This site asks a binder to solve two problems at once. Its core is a run of target helix faces lined with alanine, methionine, isoleucine, leucine and aromatic side chains, which calls for close-fitting nonpolar partners. Around that core lie lysines, an arginine and several acids, which lose water when covered and want a partner of opposite charge or a hydrogen bond in return. The target is a DUF4406 domain-containing protein from Archaea. The binder is a 92-residue miniprotein, rich in aspartate, that meets the target mainly through its helices 1 and 3.

Every structure and every binding outcome described here is computed from modelled complexes of target and binder; none is measured.

Target sequence: MKSVFLAGSRKFFDDIEKSVLVLKNNNINVATAGKWDNTQEDSLESEKSALLRAFKEIDRSDIVYIYAVEGHIGKTVAMEIAYAYARKKELIALHEIEDFSAQALISKVIDISELVEYCK

Starting binder sequence: DDDDDDDLADFISAGLHFLFANNEEDLYDYDFDFDDDDGDIDFDFDFKPKKDVDKKKVKGLKKDVKELKKAAKDVDEEEVIEALFEILFALR

The two are predicted to dock like this:
Amino acid sequence: MKSVFLAGSRKFFDDIEKSVLVLKNNNINVATAGKWDNTQEDSLESEKSALLRAFKEIDRSDIVYIYAVEGHIGKTVAMEIAYAYARKKELIALHEIEDFSAQALISKVIDISELVEYCK
Amino acid sequence: DDDDDDDLADFISAGLHFLFANNEEDLYDYDFDFDDDDGDIDFDFDFKPKKDVDKKKVKGLKKDVKELKKAAKDVDEEEVIEALFEILFALR
Repeated sequence: MKSVFLAGSRKFFDDIEKSVLVLKNNNINVATAGKWDNTQEDSLESEKSALLRAFKEIDRSDIVYIYAVEGHIGKTVAMEIAYAYARKKELIALHEIEDFSAQALISKVIDISELVEYCK
Repeated sequence: DDDDDDDLADFISAGLHFLFANNEEDLYDYDFDFDDDDGDIDFDFDFKPKKDVDKKKVKGLKKDVKELKKAAKDVDEEEVIEALFEILFALR
């Protein structure tokens, strides 16, 4: 059974949380970049710490799944894709990524229900 | 740790391309020649401002790239990640 790191912009947070529940309900181990603690400052150091935590979760995962509606990603998600690629993780996306360089690293474009079947 | 060298080279190559290709203001011409001769992590990365970019910003970015080259030669993944993050912030 494959484990998943679910990445995506904060603007998709609600959909990402629903997708996490779907994966967990199907007994798939899933991690996210996590929720930023309200006590964390919105600063260079806090953003760096969050990215480093995401990298550690990627290291523990088999698949990095990019929850990018209409392929929209920011620079932080792009860095997560680059890291996952370098760590030889399987990169799968909800939709084709707008950024051609990032899309070139994506091996599959499938939705959450298809991802559940793939991880079994 | 030969696998770590290959992984790190891939991360640097992808990271620099993503960061400079996604520069929204299109402030820099850049040339990246990541030649992995014999597995060495040694690369040529040059960039030039297209227009009157703040010289202090350009100098800081050159320092950040130099730090990335040092981290790559030391094969220090944490230092490479930190250097790429500094470049990310310098380009925002």

The model does not settle on a position for the starting binder, so its contacts cannot be listed. Each step below is compared with the parent, the best design so far.

## Step 1: F11I and E77Y

Phe11 is on the binder's helix 1 and Glu77 on its helix 3. The first replacement trades an aromatic ring for a smaller branched chain; the second trades an acid for a large aromatic. With no settled position for the parent, neither old residue has a known partner.

If F11I and E77Y are made, binding to the target is likely to be poorer. The new binder has no reliable placement either, so the contacts do not explain the drop. The parent stays the starting design.

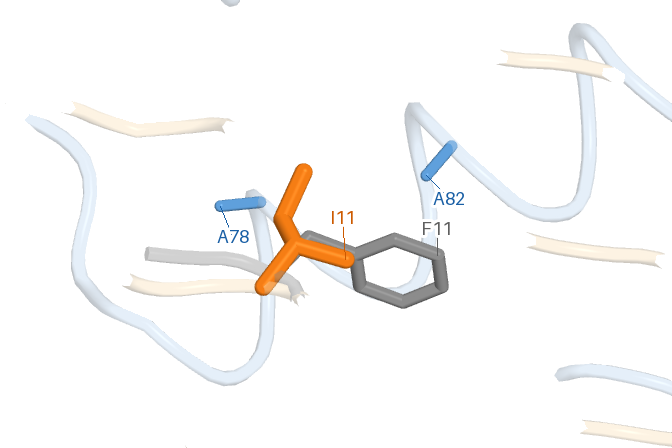
Close-up of F11I with the old binder laid onto the new pose, old side chain gray, new one orange, and the target's Ala78 and Ala82 blue. In every panel, a dashed line is a polar contact in that particular model; the discussion ignores those that don't recur across predictions.

## Step 2: D7V and L88M

Asp7 is on helix 1 and Leu88 on helix 3, again with no known partners in the parent. One replacement removes a negative charge, and the other swaps one nonpolar side chain for a longer, more flexible one.

Evaluated D7V with L88M. This binder is predicted to bind more strongly than the parent, and it becomes the new parent. The model now places it with confidence: Val7 rests against the target's Ala86, and Met88 lies along the target's Lys75. Both new side chains offer nonpolar surface, which may help, but the two replacements are not separated.

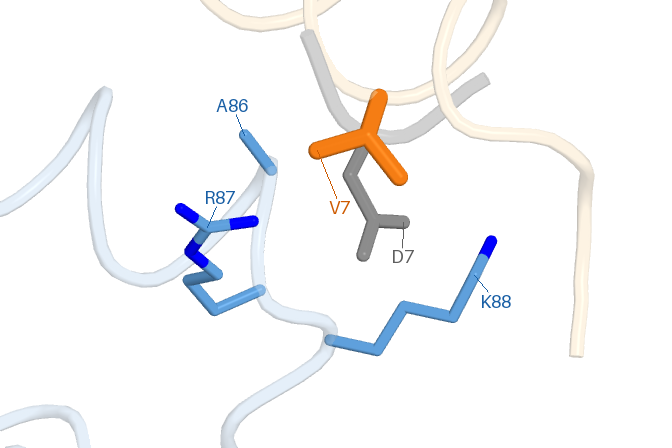
Close-up of D7V, with the target's Ala86, Arg87 and Lys88.

## Step 3: E24R, E82D and L91I

In the parent, Glu24, in a binder loop, only grazes the target's Lys75, as does Leu91 on helix 3. Glu82, also on helix 3, does more: it covers the target's Lys48 and forms a salt bridge with it. The replacements reverse the charge at 24, shorten the acid at 82 and reshape the nonpolar chain at 91.

With E24R, E82D and L91I applied, binding to the target is presumably reduced, and the parent is kept. The model no longer finds a dependable placement. One plausible contributor is Arg24, which would bring positive charge towards the positive Lys75, though the three changes cannot be told apart.

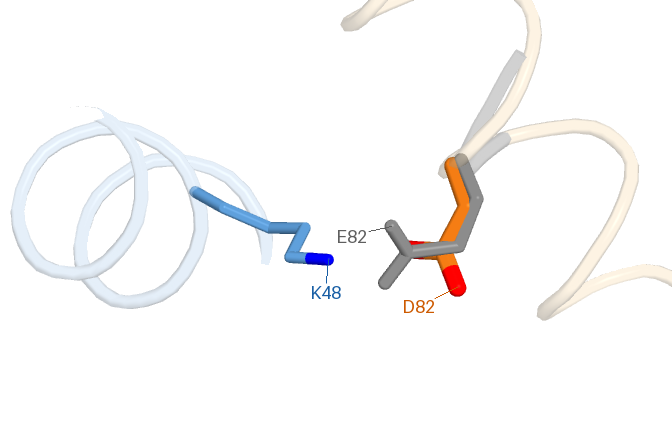
Close-up of E82D, with the target's Lys48.

## Step 4: F18H and F85R

Phe18, on helix 1, is surrounded by the target's Ala78, Ile81, Ala82, Ser101, Ala102 and Leu105. Phe85, on helix 3, lies over the target's Leu44, Glu47 and Lys48. Both aromatic rings give way to polar side chains, one of them fully charged.

With F18H and F85R introduced, the predicted affinity of the binder for the target falls by a large margin. The parent is unchanged. The variant has no settled pose; a likely reason is that histidine is too polar for the mostly nonpolar surroundings of position 18, but F85R may matter as much.

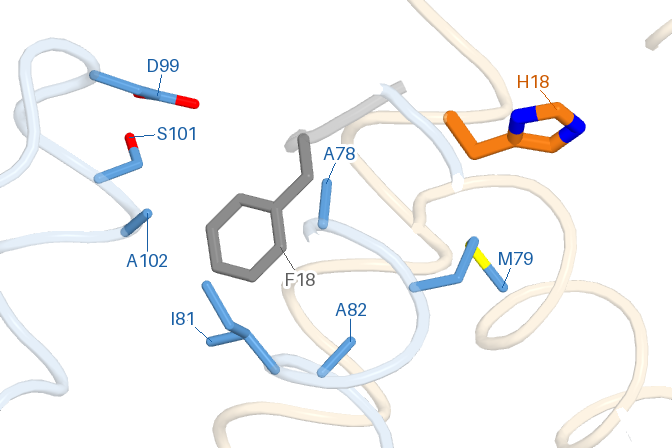
Close-up of F18H, the variant laid onto the earlier design's pose, with the target's Ala78, Met79, Ile81, Ala82, Asp99, Ser101 and Ala102.

## Step 5: G15W

Gly15 is on helix 1, where it lightly touches the target's Met79 and Ala82. This single replacement puts the largest natural side chain where there was none.

If G15W is made, binding to the target is likely to be much poorer, so the parent stays. No trustworthy placement remains. Since nothing else changes, the loss belongs to this replacement, and the probable cause is bulk: a glycine already in touch with the target leaves little room for an indole.

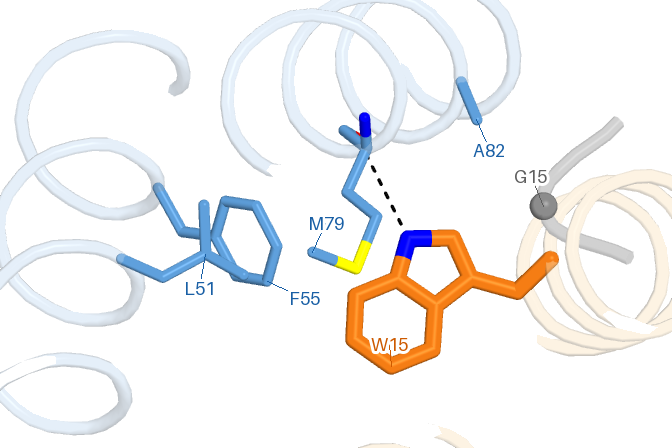
Close-up of G15W, with the target's Leu51, Phe55, Met79 and Ala82.

## Step 6: F11W, F85Y and M88V

Phe11, on helix 1, packs among the target's Phe55, Met79, Ala82 and Tyr83. On helix 3, Phe85 covers Leu44, Glu47 and Lys48, and Met88 covers Lys75. The replacements enlarge the first ring, add a hydroxyl to the second and shorten the methionine.

Evaluated F11W, F85Y and M88V together. This binder is predicted to bind far more weakly than the parent, which is retained. The model loses its confident pose, so there are no new contacts to compare. Size changes at 11 and 88 may both disturb the fit, but the contacts do not say which replacement does the harm.

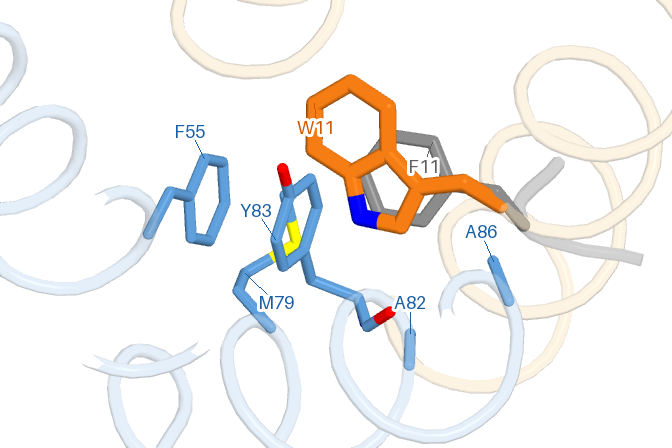
Close-up of F11W, with the target's Phe55, Met79, Ala82, Tyr83 and Ala86.

## Step 7: L19F and I81L

Leu19, on helix 1, packs against the target's Lys75 and Met79. Ile81, on helix 3, packs against the target's Phe55. Both replacements keep the side chain nonpolar and change only its size or shape.

With L19F and I81L applied, binding to the target is presumably reduced, and greatly so. The parent stands, and the variant's placement is uncertain. As polarity hardly changes, shape is the natural suspect, with no way to divide the blame.

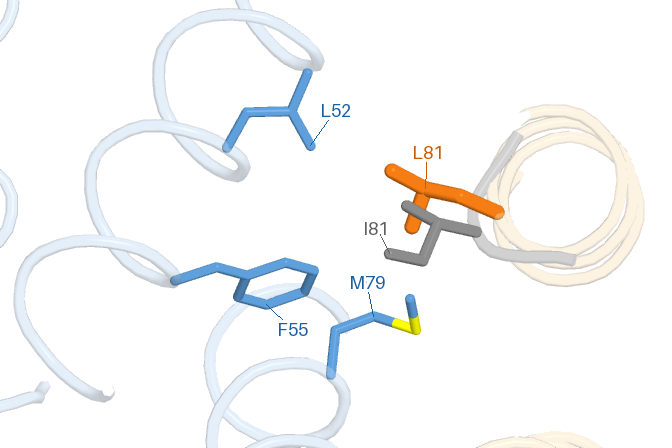
Close-up of I81L, with the target's Leu52, Phe55 and Met79.

## Step 8: N22I

Asn22 sits in the loop after helix 1. Its backbone hydrogen-bonds to the target's Lys75, and it also forms a hydrogen bond to the target's Asp99. The replacement exchanges a polar amide for a nonpolar branched chain.

With N22I introduced, the predicted affinity of the binder for the target rises, and this design becomes the parent. Ile22 keeps the backbone hydrogen bond to Lys75, gives up the one to Asp99, and now packs on Ile73 and Asp99. Binder Leu91 also gains contact with Lys75. The gain probably comes from nonpolar contact with Ile73 outweighing the lost hydrogen bond.

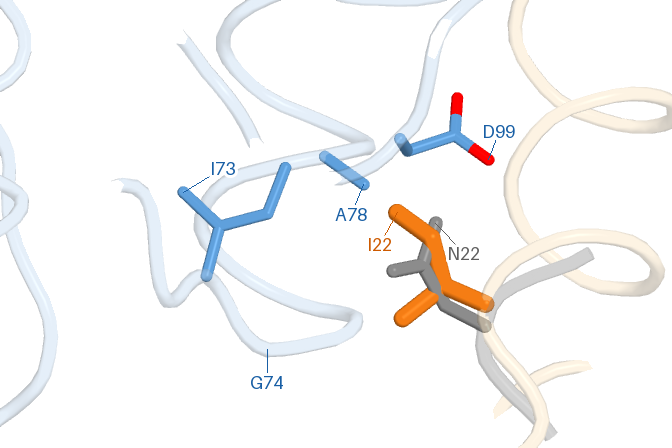
Close-up of N22I, with the target's Ile73, Gly74, Ala78 and Asp99.

## Step 9: D10E, L84A and E86S

Asp10, on helix 1, packs on the target's Tyr85 and Ala86 and pairs with the charge of Lys88. On helix 3, Leu84 packs on the target's Met79, while Glu86 only brushes Leu44.

If D10E, L84A and E86S are made, binding to the target is likely to be poorer, and the parent is kept. Glu10 preserves all of Asp10's contacts. Ala84 hardly reaches Met79, Ser86 has no lasting contact, and Ile22 loses its packing on Asp99. The smaller side chain at 84 is a reasonable suspect, because it covers less of Met79.

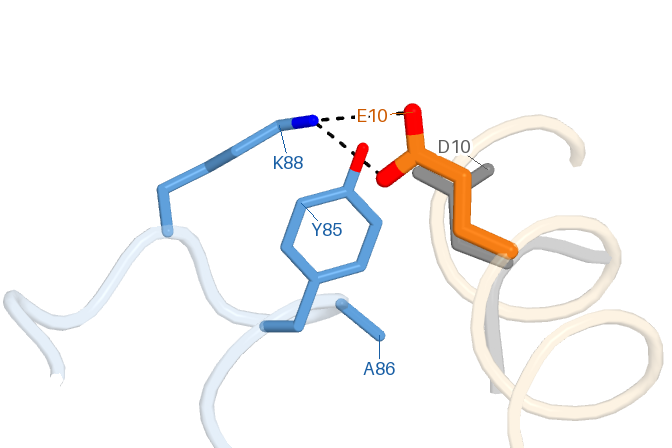
Close-up of D10E, with the target's Tyr85, Ala86 and Lys88.

## Step 10: G15I, F18L and F89Y

Gly15 and Phe18 are on helix 1: the first lightly touches the target's Met79 and Ala82, the second fills the space between Ala78, Ile81, Ala82, Ser101, Ala102 and Leu105. Phe89, on helix 3, packs on the target's Leu44.

Evaluated G15I, F18L and F89Y. This binder is predicted to bind far more weakly than the parent, which remains in place. No pose can be relied on. Added bulk at 15 is a likely contributor, as it crowds the same close spot as the tryptophan did, but the other two replacements may share in the loss.

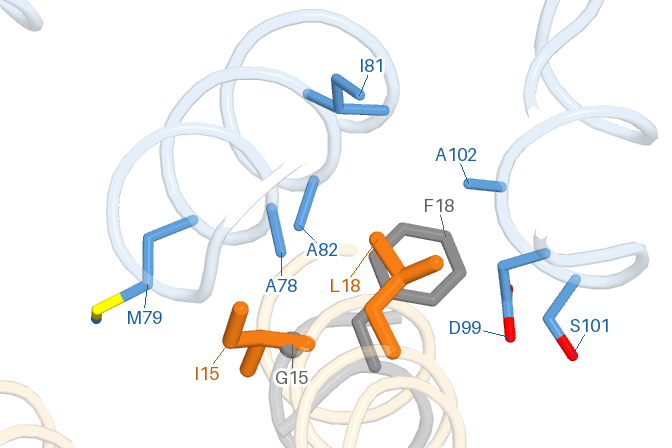
Close-up of F18L and G15I, with the target's Ala78, Met79, Ile81, Ala82, Asp99, Ser101 and Ala102.

## Step 11: A21S, F85V and E86K

Ala21, near the end of helix 1, barely meets the target's Asp99. On helix 3, Phe85 covers Leu44, Glu47 and Lys48, and Glu86 brushes Leu44.

With A21S, F85V and E86K applied, binding to the target is presumably enhanced, and the triple replacement is carried forward. Ser21 hydrogen-bonds to Asp99, Val85 keeps Leu44 and Lys48 but drops Glu47, and Lys86 packs on Leu44. Elsewhere, binder Phe89 reaches Ser43 and Arg92 forms a salt bridge with Asp42, while Val7 loses Arg87. The new polar partner for Asp99 is one plausible source of the gain, though the credit cannot be assigned.

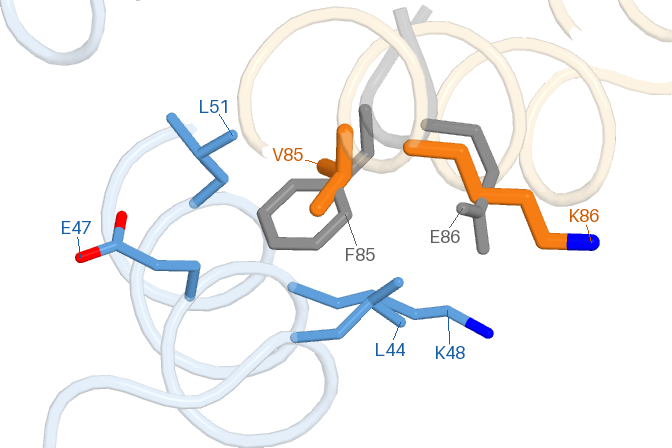
Close-up of F85V and E86K, with the target's Leu44, Glu47, Lys48 and Leu51.

## Step 12: V7E and V75G

Val7, on helix 1, packs on the target's Ala86. Val75, in a binder loop, has no lasting contact with the target.

With V7E and V75G introduced, the predicted affinity of the binder for the target holds steady, and the parent is not replaced. Glu7 still packs on Ala86 and adds a salt bridge with Arg87, while binder Glu24 loses its salt bridge with Lys75. One charge pair gained and another lost may roughly cancel.

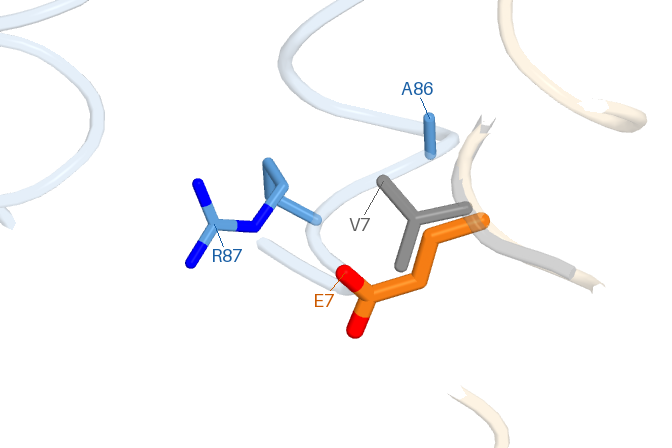
Close-up of V7E, with the target's Ala86 and Arg87.

## Step 13: D26N

Asp26 lies in the loop between the binder's helices, with no steady partner on the target. The replacement removes its charge and changes its size very little.

If D26N is made, binding to the target is likely to be comparable, so the parent stays. Asn26 makes no lasting contact either. The salt bridge between binder Glu24 and target Lys75 disappears from the model, apparently at little cost.

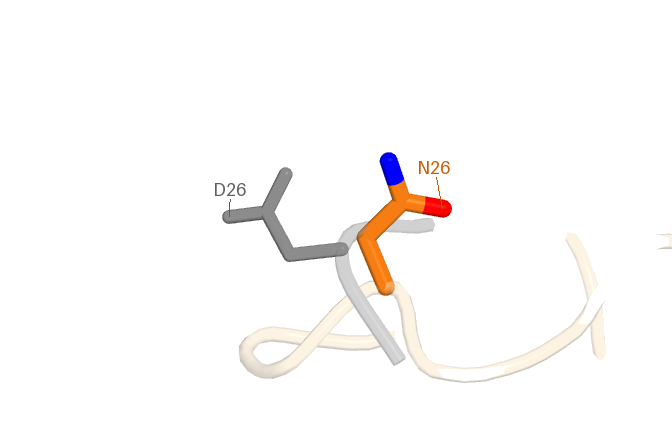
Close-up of D26N, where no target residue is close enough to be drawn.

## Step 14: E25K

Glu25 is in the same loop and also lacks a steady target contact. Here the charge is reversed from negative to positive.

Evaluated E25K. This binder is predicted to bind about as strongly as the parent, which is kept. Lys25 finds no partner on the target, and a side chain this far out of the interface probably has little influence on it.

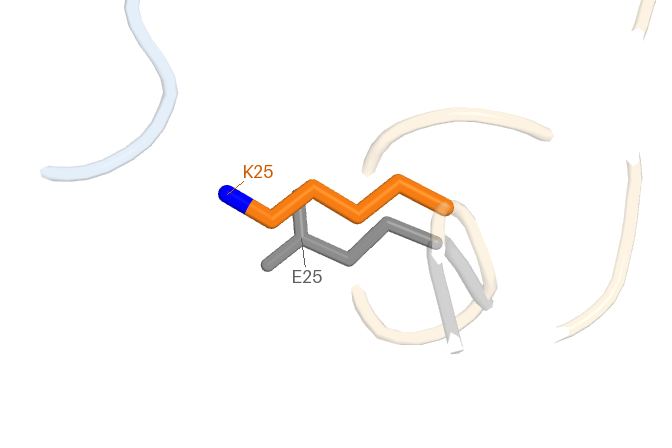
Close-up of E25K, where no target residue is close enough to be drawn.

## Step 15: D1N, G15A and H17I

Asp1, at the start of the chain, does not engage the target. On helix 1, Gly15 lightly touches Met79 and Ala82, and His17 hydrogen-bonds to the target's Ser101.

With D1N, G15A and H17I applied, binding to the target is presumably enhanced, and this design becomes the parent. The listed contacts do not explain why: Asn1 is still free, Ala15 just meets Ala82, Ile17 only skims Ser101 without the hydrogen bond, and the salt bridge from Glu24 to Lys75 is gone. The benefit may lie outside direct contact, and it cannot be pinned on one replacement.

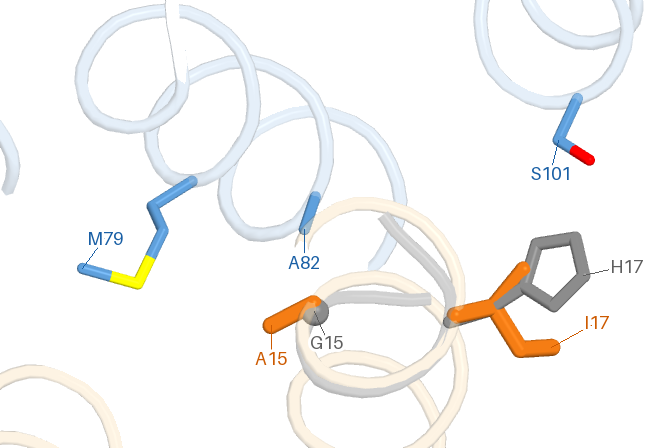
Close-up of G15A and H17I, with the target's Met79, Ala82 and Ser101.

## Step 16: E82S, K86F and F89L

All three positions are on helix 3. Glu82 packs on the target's Lys48 and forms a salt bridge with it, Lys86 packs on Leu44, and Phe89 covers Asp42, Ser43 and Leu44.

With E82S, K86F and F89L introduced, the predicted affinity of the binder for the target falls steeply, and the parent is retained. The model cannot place the variant with confidence. Serine has no charge to offer Lys48, which may be part of the problem, but the other two replacements alter the same face.

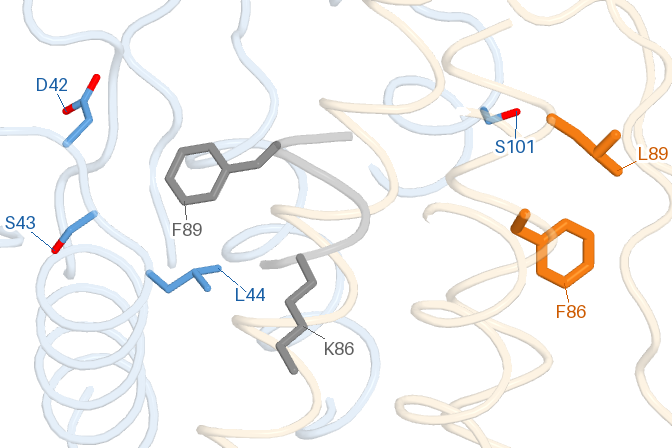
Close-up of F89L and K86F, the variant laid onto the earlier design's pose, with the target's Asp42, Ser43, Leu44 and Ser101.

## Step 17: E82D

Glu82, on helix 3, again starts from its packing and salt bridge with the target's Lys48. This time the shorter acid is tried alone.

If E82D is made, binding to the target is likely to be comparable, and the parent stays. Asp82 keeps both the packing and the salt bridge, and binder Glu78 adds a second salt bridge to Lys48. Retaining the negative charge probably matters more here than the length of the side chain.

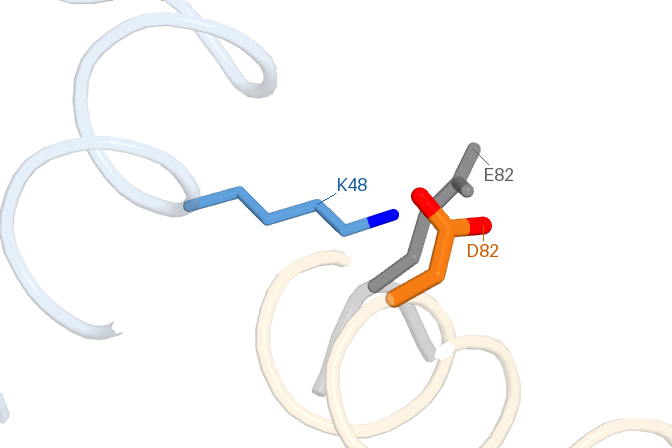
Close-up of E82D, with the target's Lys48.

## What this target wants from a binder

The best design is the one from step 15. It is predicted to bind far better than the starting binder, and its modelled pose is confident.

Final binder sequence: NDDDDDVLADFISAALIFLFSINEEDLYDYDFDFDDDDGDIDFDFDFKPKKDVDKKKVKGLKKDVKELKKAAKDVDEEEVIEALVKIMFALR

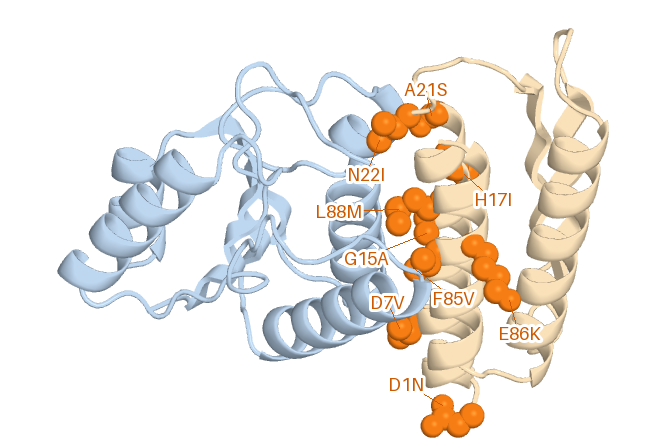
The whole final complex, target pale blue and binder pale orange, with the side chains that differ from the start as orange spheres.

The predictions favor a nonpolar centre on helix 1. Phe11 and Phe18 carry much of it, against the target's Phe55, Ala82 and Tyr83 and around Ala78, Ile81 and Leu105. Every substitute tried at either position came with a loss, though always alongside other replacements. Position 15 should stay small: tryptophan alone is strongly disfavored, isoleucine appears in a poor combination, and alanine appears in a good one. At 22, isoleucine is favored over asparagine, the clearest single gain.

On helix 3, Leu84 and Ile81 supply nonpolar contact to Met79 and Phe55. Position 82 wants an acid facing Lys48, and glutamate and aspartate look interchangeable in the later background. Near Leu44, the favored set is valine at 85, lysine at 86 and phenylalanine at 89, but these were never tested separately. At the edges, Ser21 offers Asp99 a hydrogen bond and Arg92 offers Asp42 an opposite charge.

What the predictions advise against is bulk at position 15, polar groups in place of the buried phenylalanine at 18, and loss of the acid at 82. Loop positions 25 and 26 tolerate change but offer little to gain.